Tuning a helical minibinder against an LprI-like protein

Target, a lysozyme inhibitor LprI-like N-terminal domain-containing protein from Erythrobacteraceae: MKASDGITSEMRACLHAEYNRLDRELNATYRSVMKQLRSKELRSRLVNSQRAWIWRRDYDCQLKAENSGFRGGTAADIIQDDCLVTSVRKRIEWLRKVPANPGYLTKV

Starting minibinder, 83 residues: SKKLFKKYYKKLKKENKKIFKKLNKKERKLVKELFKQLVEDGDPEAAEEILVELFADPFFKTPEGQKLIMDIYKAAKEAVAEQ

A model of the two together, with the target as the first chain:
Amino acid sequence: MKASDGITSEMRACLHAEYNRLDRELNATYRSVMKQLRSKELRSRLVNSQRAWIWRRDYDCQLKAENSGFRGGTAADIIQDDCLVTSVRKRIEWLRKVPANPGYLTKV
Amino acid sequence: SKKLFKKYYKKLKKENKKIFKKLNKKERKLVKELFKQLVEDGDPEAAEEILVELFADPFFKTPEGQKLIMDIYKAAKEAVAEQ
Repeated sequence: MKASDGITSEMRACLHAEYNRLDRELNATYRSVMKQLRSKELRSRLVNSQRAWIWRRDYDCQLKAENSGFRGGTAADIIQDDCLVTSVRKRIEWLRKVPANPGYLTKV
Repeated sequence: SKKLFKKYYKKLKKENKKIFKKLNKKERKLVKELFKQLVEDGDPEAAEEILVELFADPFFKTPEGQKLIMDIYKAAKEAVAEQ
């Protein structure tokens, strides 16, 4: 529907802008936490943790979009984008807690 | 879900036969557990922790190891879609 397409385009633009803002905040937060970690081992674990989180985020959000019932459509794209935004927000919150909770990086 | 795990894990191993022969015992265990967590809707933190261990392993830093991780996720996605 044409009105839906216009509204959907605006929603995606807003989500992309928010994602870009959060991505910059994530990168700044990640760098700040890396500086606060006192050991090479903890810094290395944070690198690996960040890579692992990216893989899991992408998988989870892709599945959420595919399972939405709007497969292949603009609505599914919005669901994926919202999932990504939400995931980045949660990761920033988690990262901020790491300097006070280095055990987050050493659990198996 | 165990039926789908067996079906798609067998397919994953068949399609990556040469790579699986190169894996040591620890690496095979990590691969199998990662696949299990992804297919059986396991704890998201458990899958992430397994990935952290895989990324610490030099084999999984190579293009061949990265391809295997991609194939694990592809096979898990196919298994979940069949549910």

The site was a mostly helical face of the target, where A52, W55 and Y59 formed a hydrophobic strip bordered by N48, R51, R56, Q62 and E66. All structures and binding outcomes here were predictions, with no experimental measurements behind them.

At the start, binder helix 4 set L51 and F55 against target A52, while its E48 formed a salt bridge with target R91. Helix 5 laid I69, M70 and Y73 over target W55, and binder L38, Y73, A76 and K77 surrounded target Y59. Each mutant was compared with its parent, the best design up to that point. All mutations were in the binder.

1. E27->N was predicted to bind better and became the parent. Neither side chain at this helix 3 position touched the target steadily, so the effect was presumably indirect. Elsewhere, binder E48 gained a salt bridge to target R56 and binder L51 reached target W55, while some packing on target R56 and Q62 disappeared.

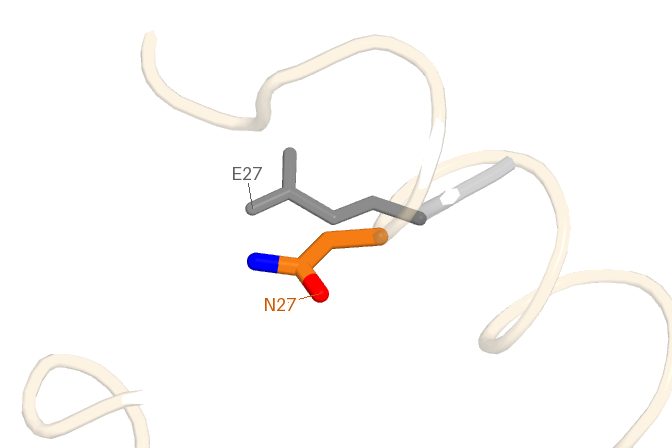
E27->N, with the old side chain in gray and the new in orange; target residues, blue in close-ups, were too distant to draw. Throughout, dashed lines are the polar contacts of just the one model drawn; the description keeps to bonds found in a majority of the models.

2. D41->H + I69->V was expected to help, and both were kept. Position 41 in helix 3 stayed clear of the target, and the smaller valine rested on target W55 as isoleucine had. The contacts did not explain the gain.

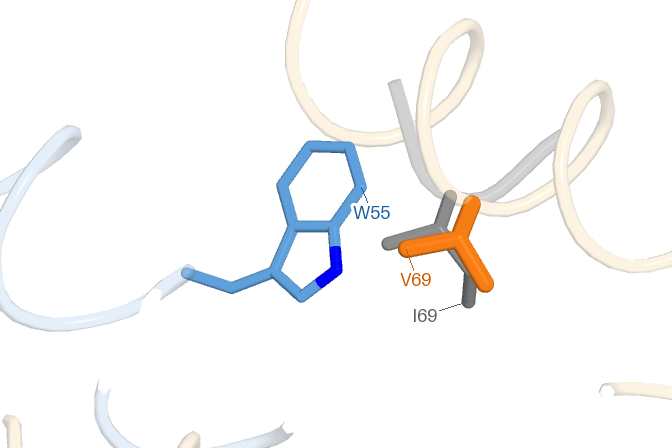
I69->V beside target W55.

3. L38->E + E48->L was predicted to bind far worse, and no reliable complex emerged. Binder L38 had lain against target Y59, while E48 had formed salt bridges with target R56 and R91. Putting a charge on an aromatic patch while removing one beside two arginines probably mismatched both spots.

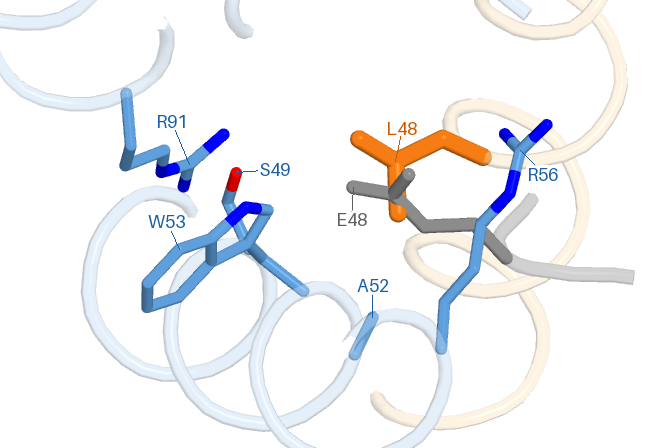
E48->L among target A52, W53, R56 and R91.

4. With P44->A + Y73->V, predicted binding improved, giving a new parent. Binder residue 44 in helix 4 moved from target R56 to Y59, and V73 still touched target W55 and Y59. Binder L38 and A47 gained packing on target W55, and E45 on target R56. That may have outweighed the losses, which included the salt bridge to target R91, though neither mutation could be credited alone.

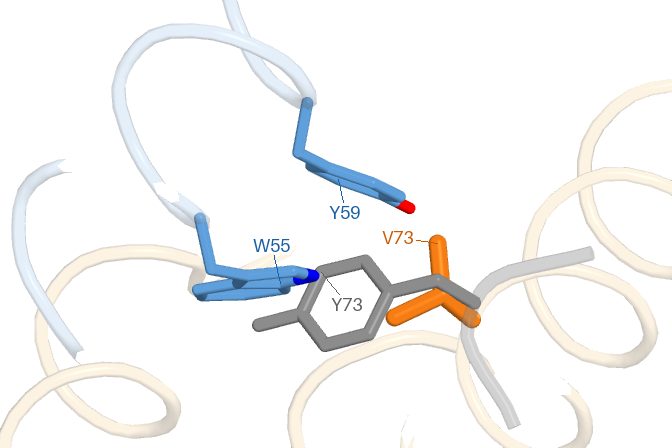
Y73->V against target W55 and Y59.

5. E45->M + L51->A + K77->E was expected to hurt badly, and the binder could not be placed with confidence. Alanine was probably too short to cover target A52 and W55 as leucine had. The other mutations removed an acid beside target R56 and reversed the charge of a lysine that had hydrogen-bonded to target Q62.

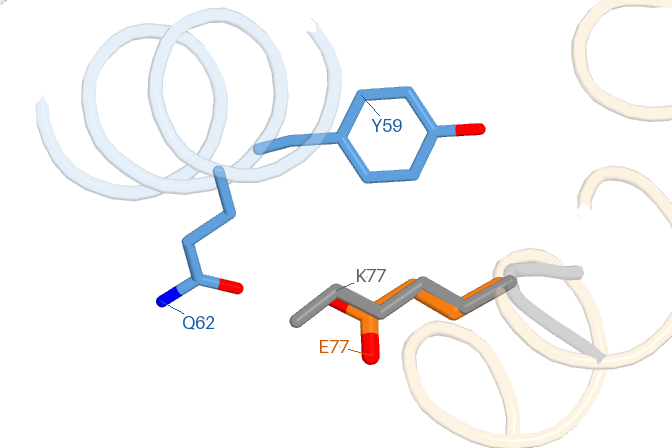
K77->E laid onto the parent's pose, near target Y59 and Q62.

6. A47->M + V52->H, both in helix 4, was predicted to bind much worse. The binder shifted: residue 47 traded target W55 for R56, and H52 hydrogen-bonded to target N48, which valine had only grazed. The larger side chains may have pushed the helix out of place, and several new hydrogen bonds did not compensate.

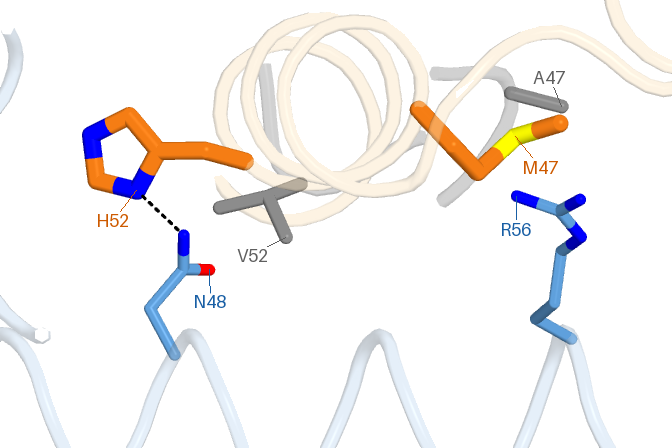
V52->H and A47->M with target N48 and R56, the parent laid onto the new pose.

7. For F55->A + K77->R, predicted binding was far worse, with no dependable pose. Binder F55 had spread across target N48, R51 and A52, a surface too broad for a methyl group. Since arginine preserved the charge at 77, the missing ring was the likelier cause.

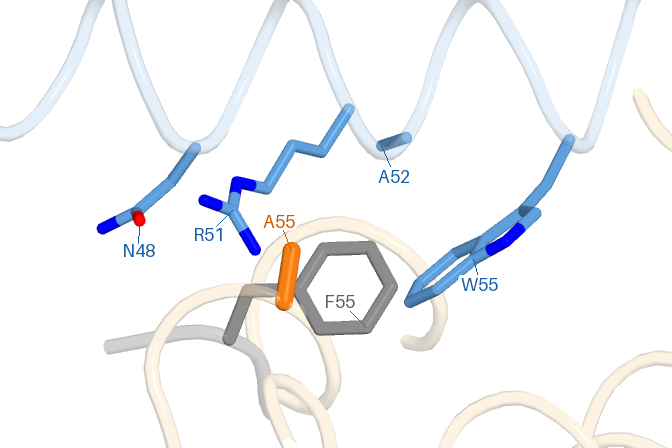
F55->A facing target N48, R51, A52 and W55.

8. F55->H + A56->G was expected to hurt severely, leaving the binding mode uncertain. Histidine offered a smaller, more polar ring to the patch around target A52. Binder A56 had only brushed target N48, but glycine there could have loosened helix 4.

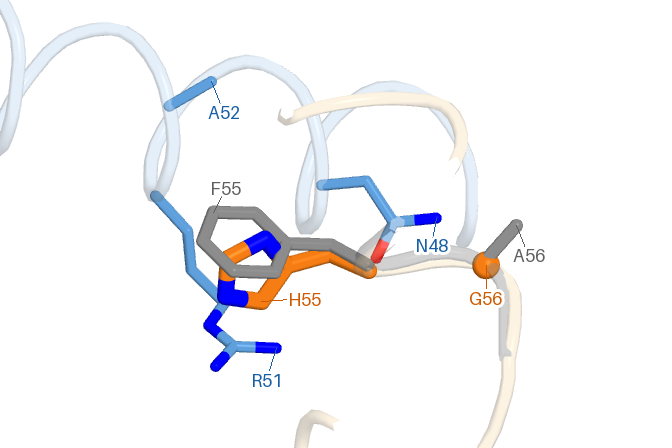
F55->H + A56->G laid onto the parent's pose, by target N48, R51 and A52.

9. E48->F + F55->Q was predicted to bind much worse and gave no convincing complex. Phenylalanine at 48 could not keep the salt bridge to target R56, and glutamine at 55 replaced a flat hydrophobic face with a flexible amide. Either loss might have been enough.

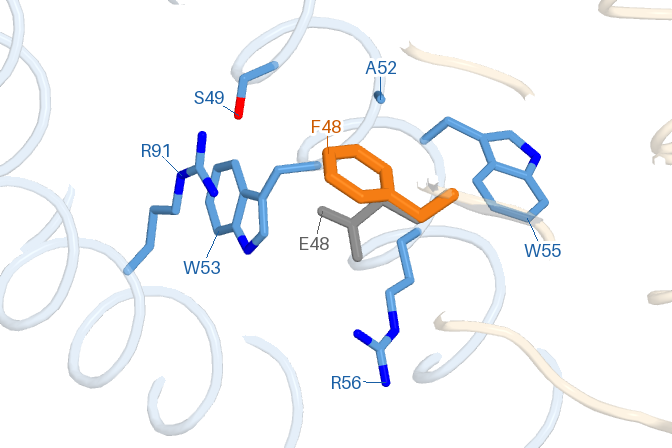
E48->F laid onto the parent's pose, near target A52, W53, R56 and R91.

10. L51->V + E53->W was expected to hurt greatly, and its placement was unreliable. Binder E53 had made no lasting target contact, which pointed toward position 51. Valine, shorter and less suited to a helix than leucine, may have fallen short of target A52 and W55, although the tryptophan could also have contributed.

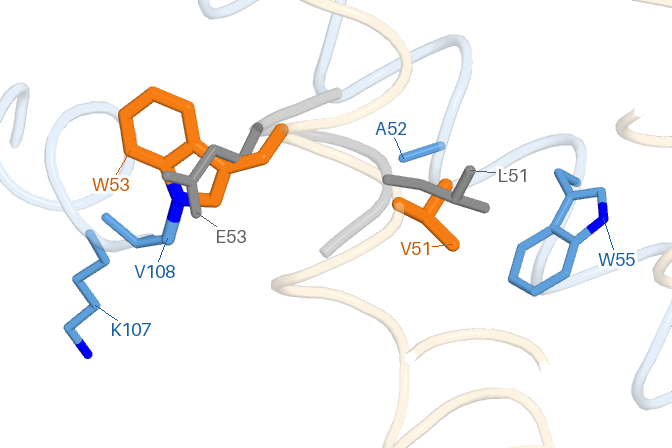
L51->V + E53->W with target A52, W55, K107 and V108.

11. A44->P + F55->Q was predicted to bind far worse, without a trustworthy pose. Binder A44 had touched target Y59, but earlier parents had tolerated proline there. Suspicion therefore fell mainly on removing the ring that had covered target N48, R51 and A52.

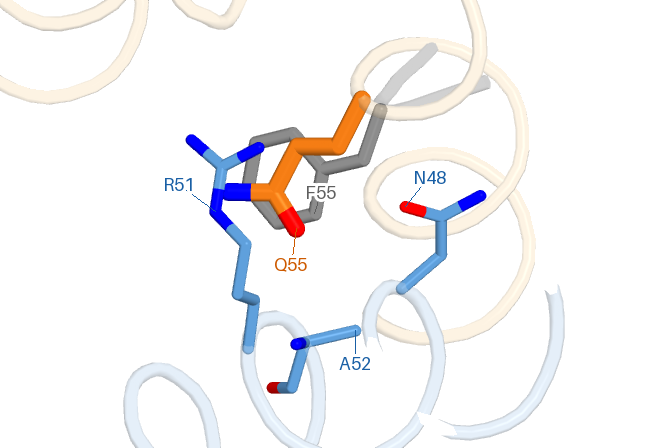
F55->Q laid onto the parent's pose, beside target N48, R51 and A52.

12. L38->S + E48->G + F55->P was expected to hurt heavily, and no clear docking arrangement remained. The mutant gave up a leucine on target W55 and Y59, the acid paired with target R56, and the ring on target A52. Glycine and proline probably destabilized helix 4 as well.

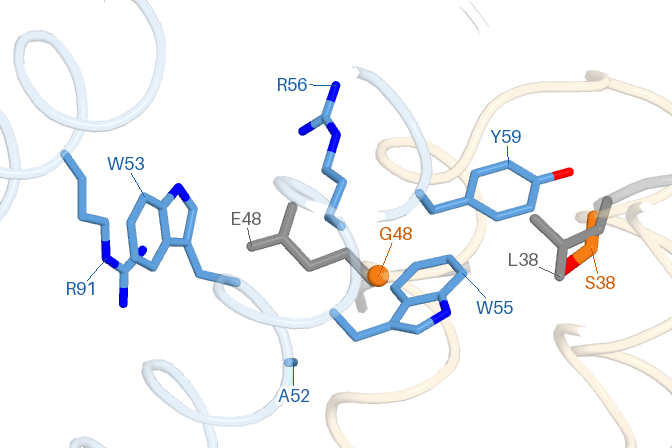
E48->G and L38->S laid onto the parent's pose, near target W55, R56 and Y59.

13. With E45->D + E48->D + F60->M, the binder was predicted to bind much worse and lacked a credible pose. Both glutamates had contacted target R56, and aspartate kept their charge with one carbon less, so reach may have mattered. Binder F60, in a loop, had made a backbone hydrogen bond with target R51, and its share of the loss was unclear.

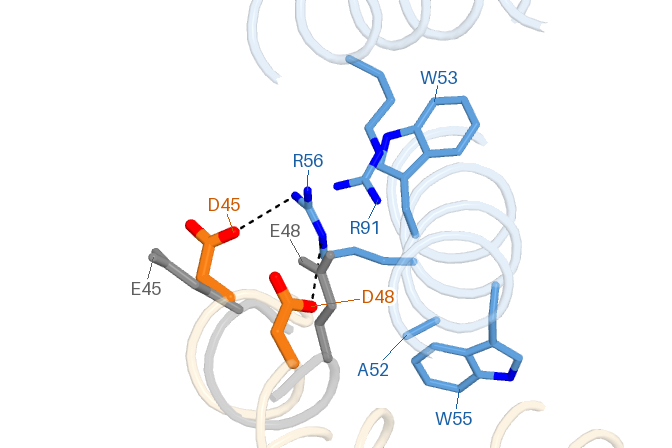
E48->D and E45->D near target W53, R56 and R91.

14. E45->N + F60->E was predicted to bind worse. The new contacts looked reasonable: binder N45 hydrogen-bonded to target R56, and E60 formed a salt bridge with target R51. However, binder L51 came off target A52, and the polar gains perhaps failed to repay that packing.

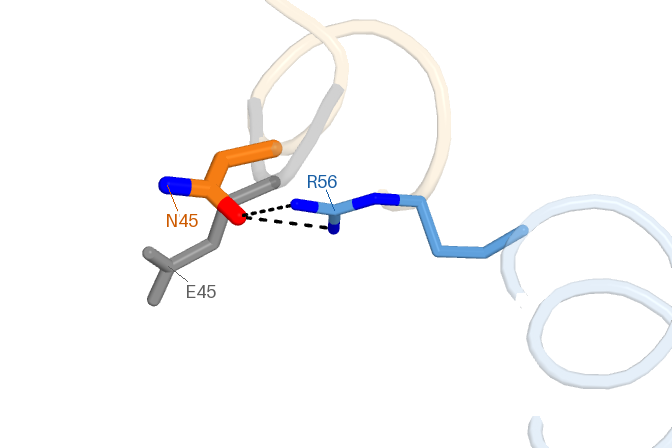
E45->N beside target R56.

15. V52->A + M70->K was expected to hurt considerably. Binder A52 settled against target N48, and K70 reached target W55, where the parent's methionine had no steady contact. Meanwhile, binder L38, A44 and E45 lost their packing on target W55, Y59 and R56, respectively. The smaller residue at 52 may have let helix 4 sit differently.

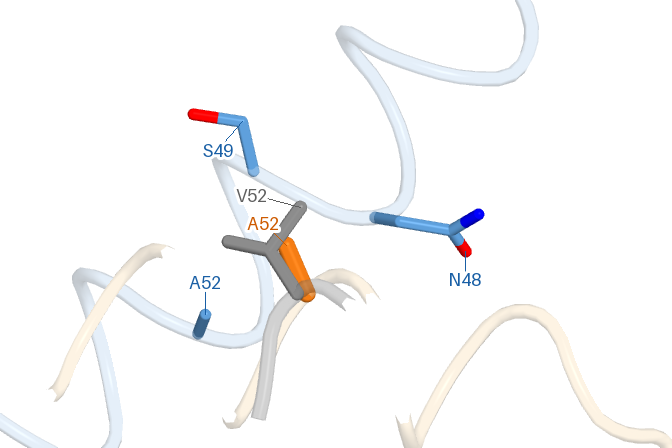
V52->A opposite target N48, S49 and A52.

16. E40->V + M70->K + V73->Y was predicted to bind better and became the parent. Position 40 stayed off the interface, K70 lay on target W55, and the restored Y73 spanned target W55 and Y59. Binder F55, V69 and A76 gained contact with these rings as L38, A44 and A47 lost some, suggesting a grip shifted toward helix 5. M70->K and tyrosine at 73 had each now appeared on both sides of a comparison, so their value may have depended on context.

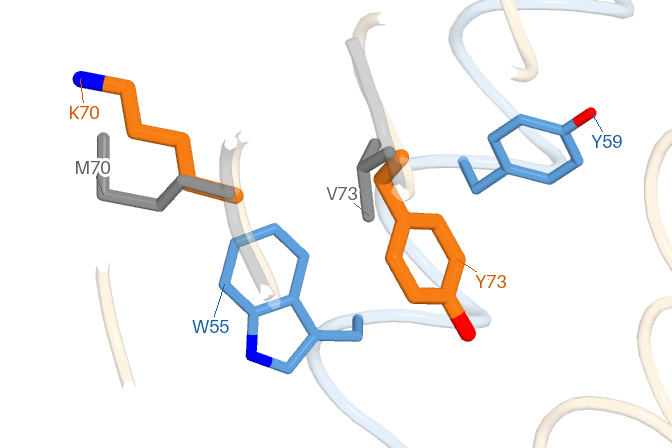
V73->Y and M70->K against target W55 and Y59.

17. L51->Q + A76->F was predicted to bind far worse, with its position on the target unresolved. Glutamine brought a polar group to where leucine had covered target A52 and W55. Phenylalanine may also have crowded target Y59, which alanine had already touched.

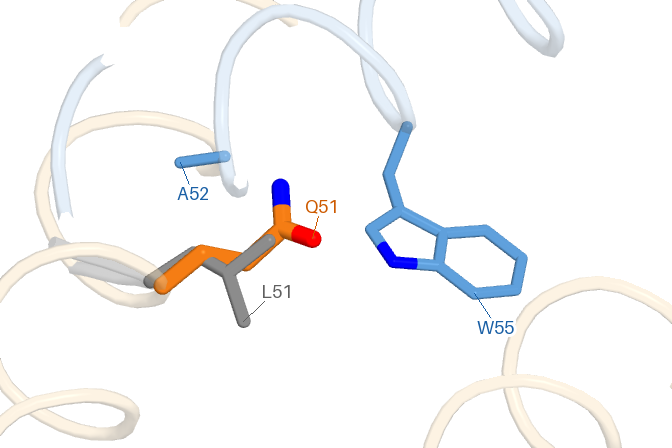
L51->Q beside target A52 and W55.

18. V52->I was expected to make little difference, so the parent stayed. Isoleucine packed against target N48, S49 and A52, which valine had only skimmed, but fuller contact at this edge brought no predicted benefit.

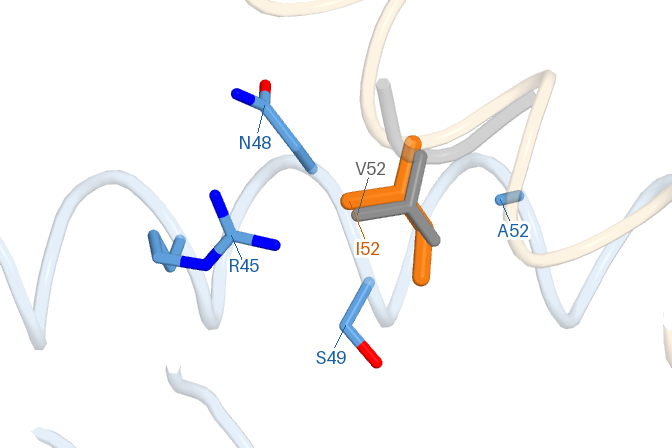
V52->I with target R45, N48, S49 and A52.

The best design was mutant 16, predicted to bind far better than the start, with a confidently modelled interface. It carried E27->N + E40->V + D41->H + P44->A + I69->V + M70->K.

Final sequence: SKKLFKKYYKKLKKENKKIFKKLNKKNRKLVKELFKQLVVHGDAEAAEEILVELFADPFFKTPEGQKLVKDIYKAAKEAVAEQ

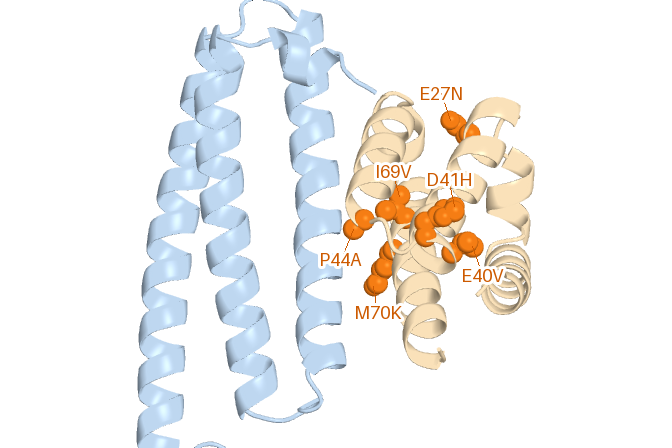
The final complex, with the target in pale blue, the binder in pale orange and side chains that differ from the start as orange spheres.

Overall, the predictions favored hydrophobic cover for target A52, W55 and Y59. On binder helix 4, that meant leucine at 51 and phenylalanine at 55. Binder L38, V69, K70, Y73 and a small A76 completed the cover, with valine also workable at 73. Around the rim, they favored glutamates at binder 45 and 48 beside target R56, and lysine at 77 toward target Q62 and E66. Binder position 52 accepted valine or isoleucine.

The predictions argued against smaller or more polar residues at binder 38, 51 and 55, a shortened or missing acid at 48, extra bulk at 47 or 76, and glycine or proline in the middle of helix 4. Those warnings all came from combined mutations, so they were best supported at binder 48, 51 and 55, where several different replacements accompanied large predicted losses.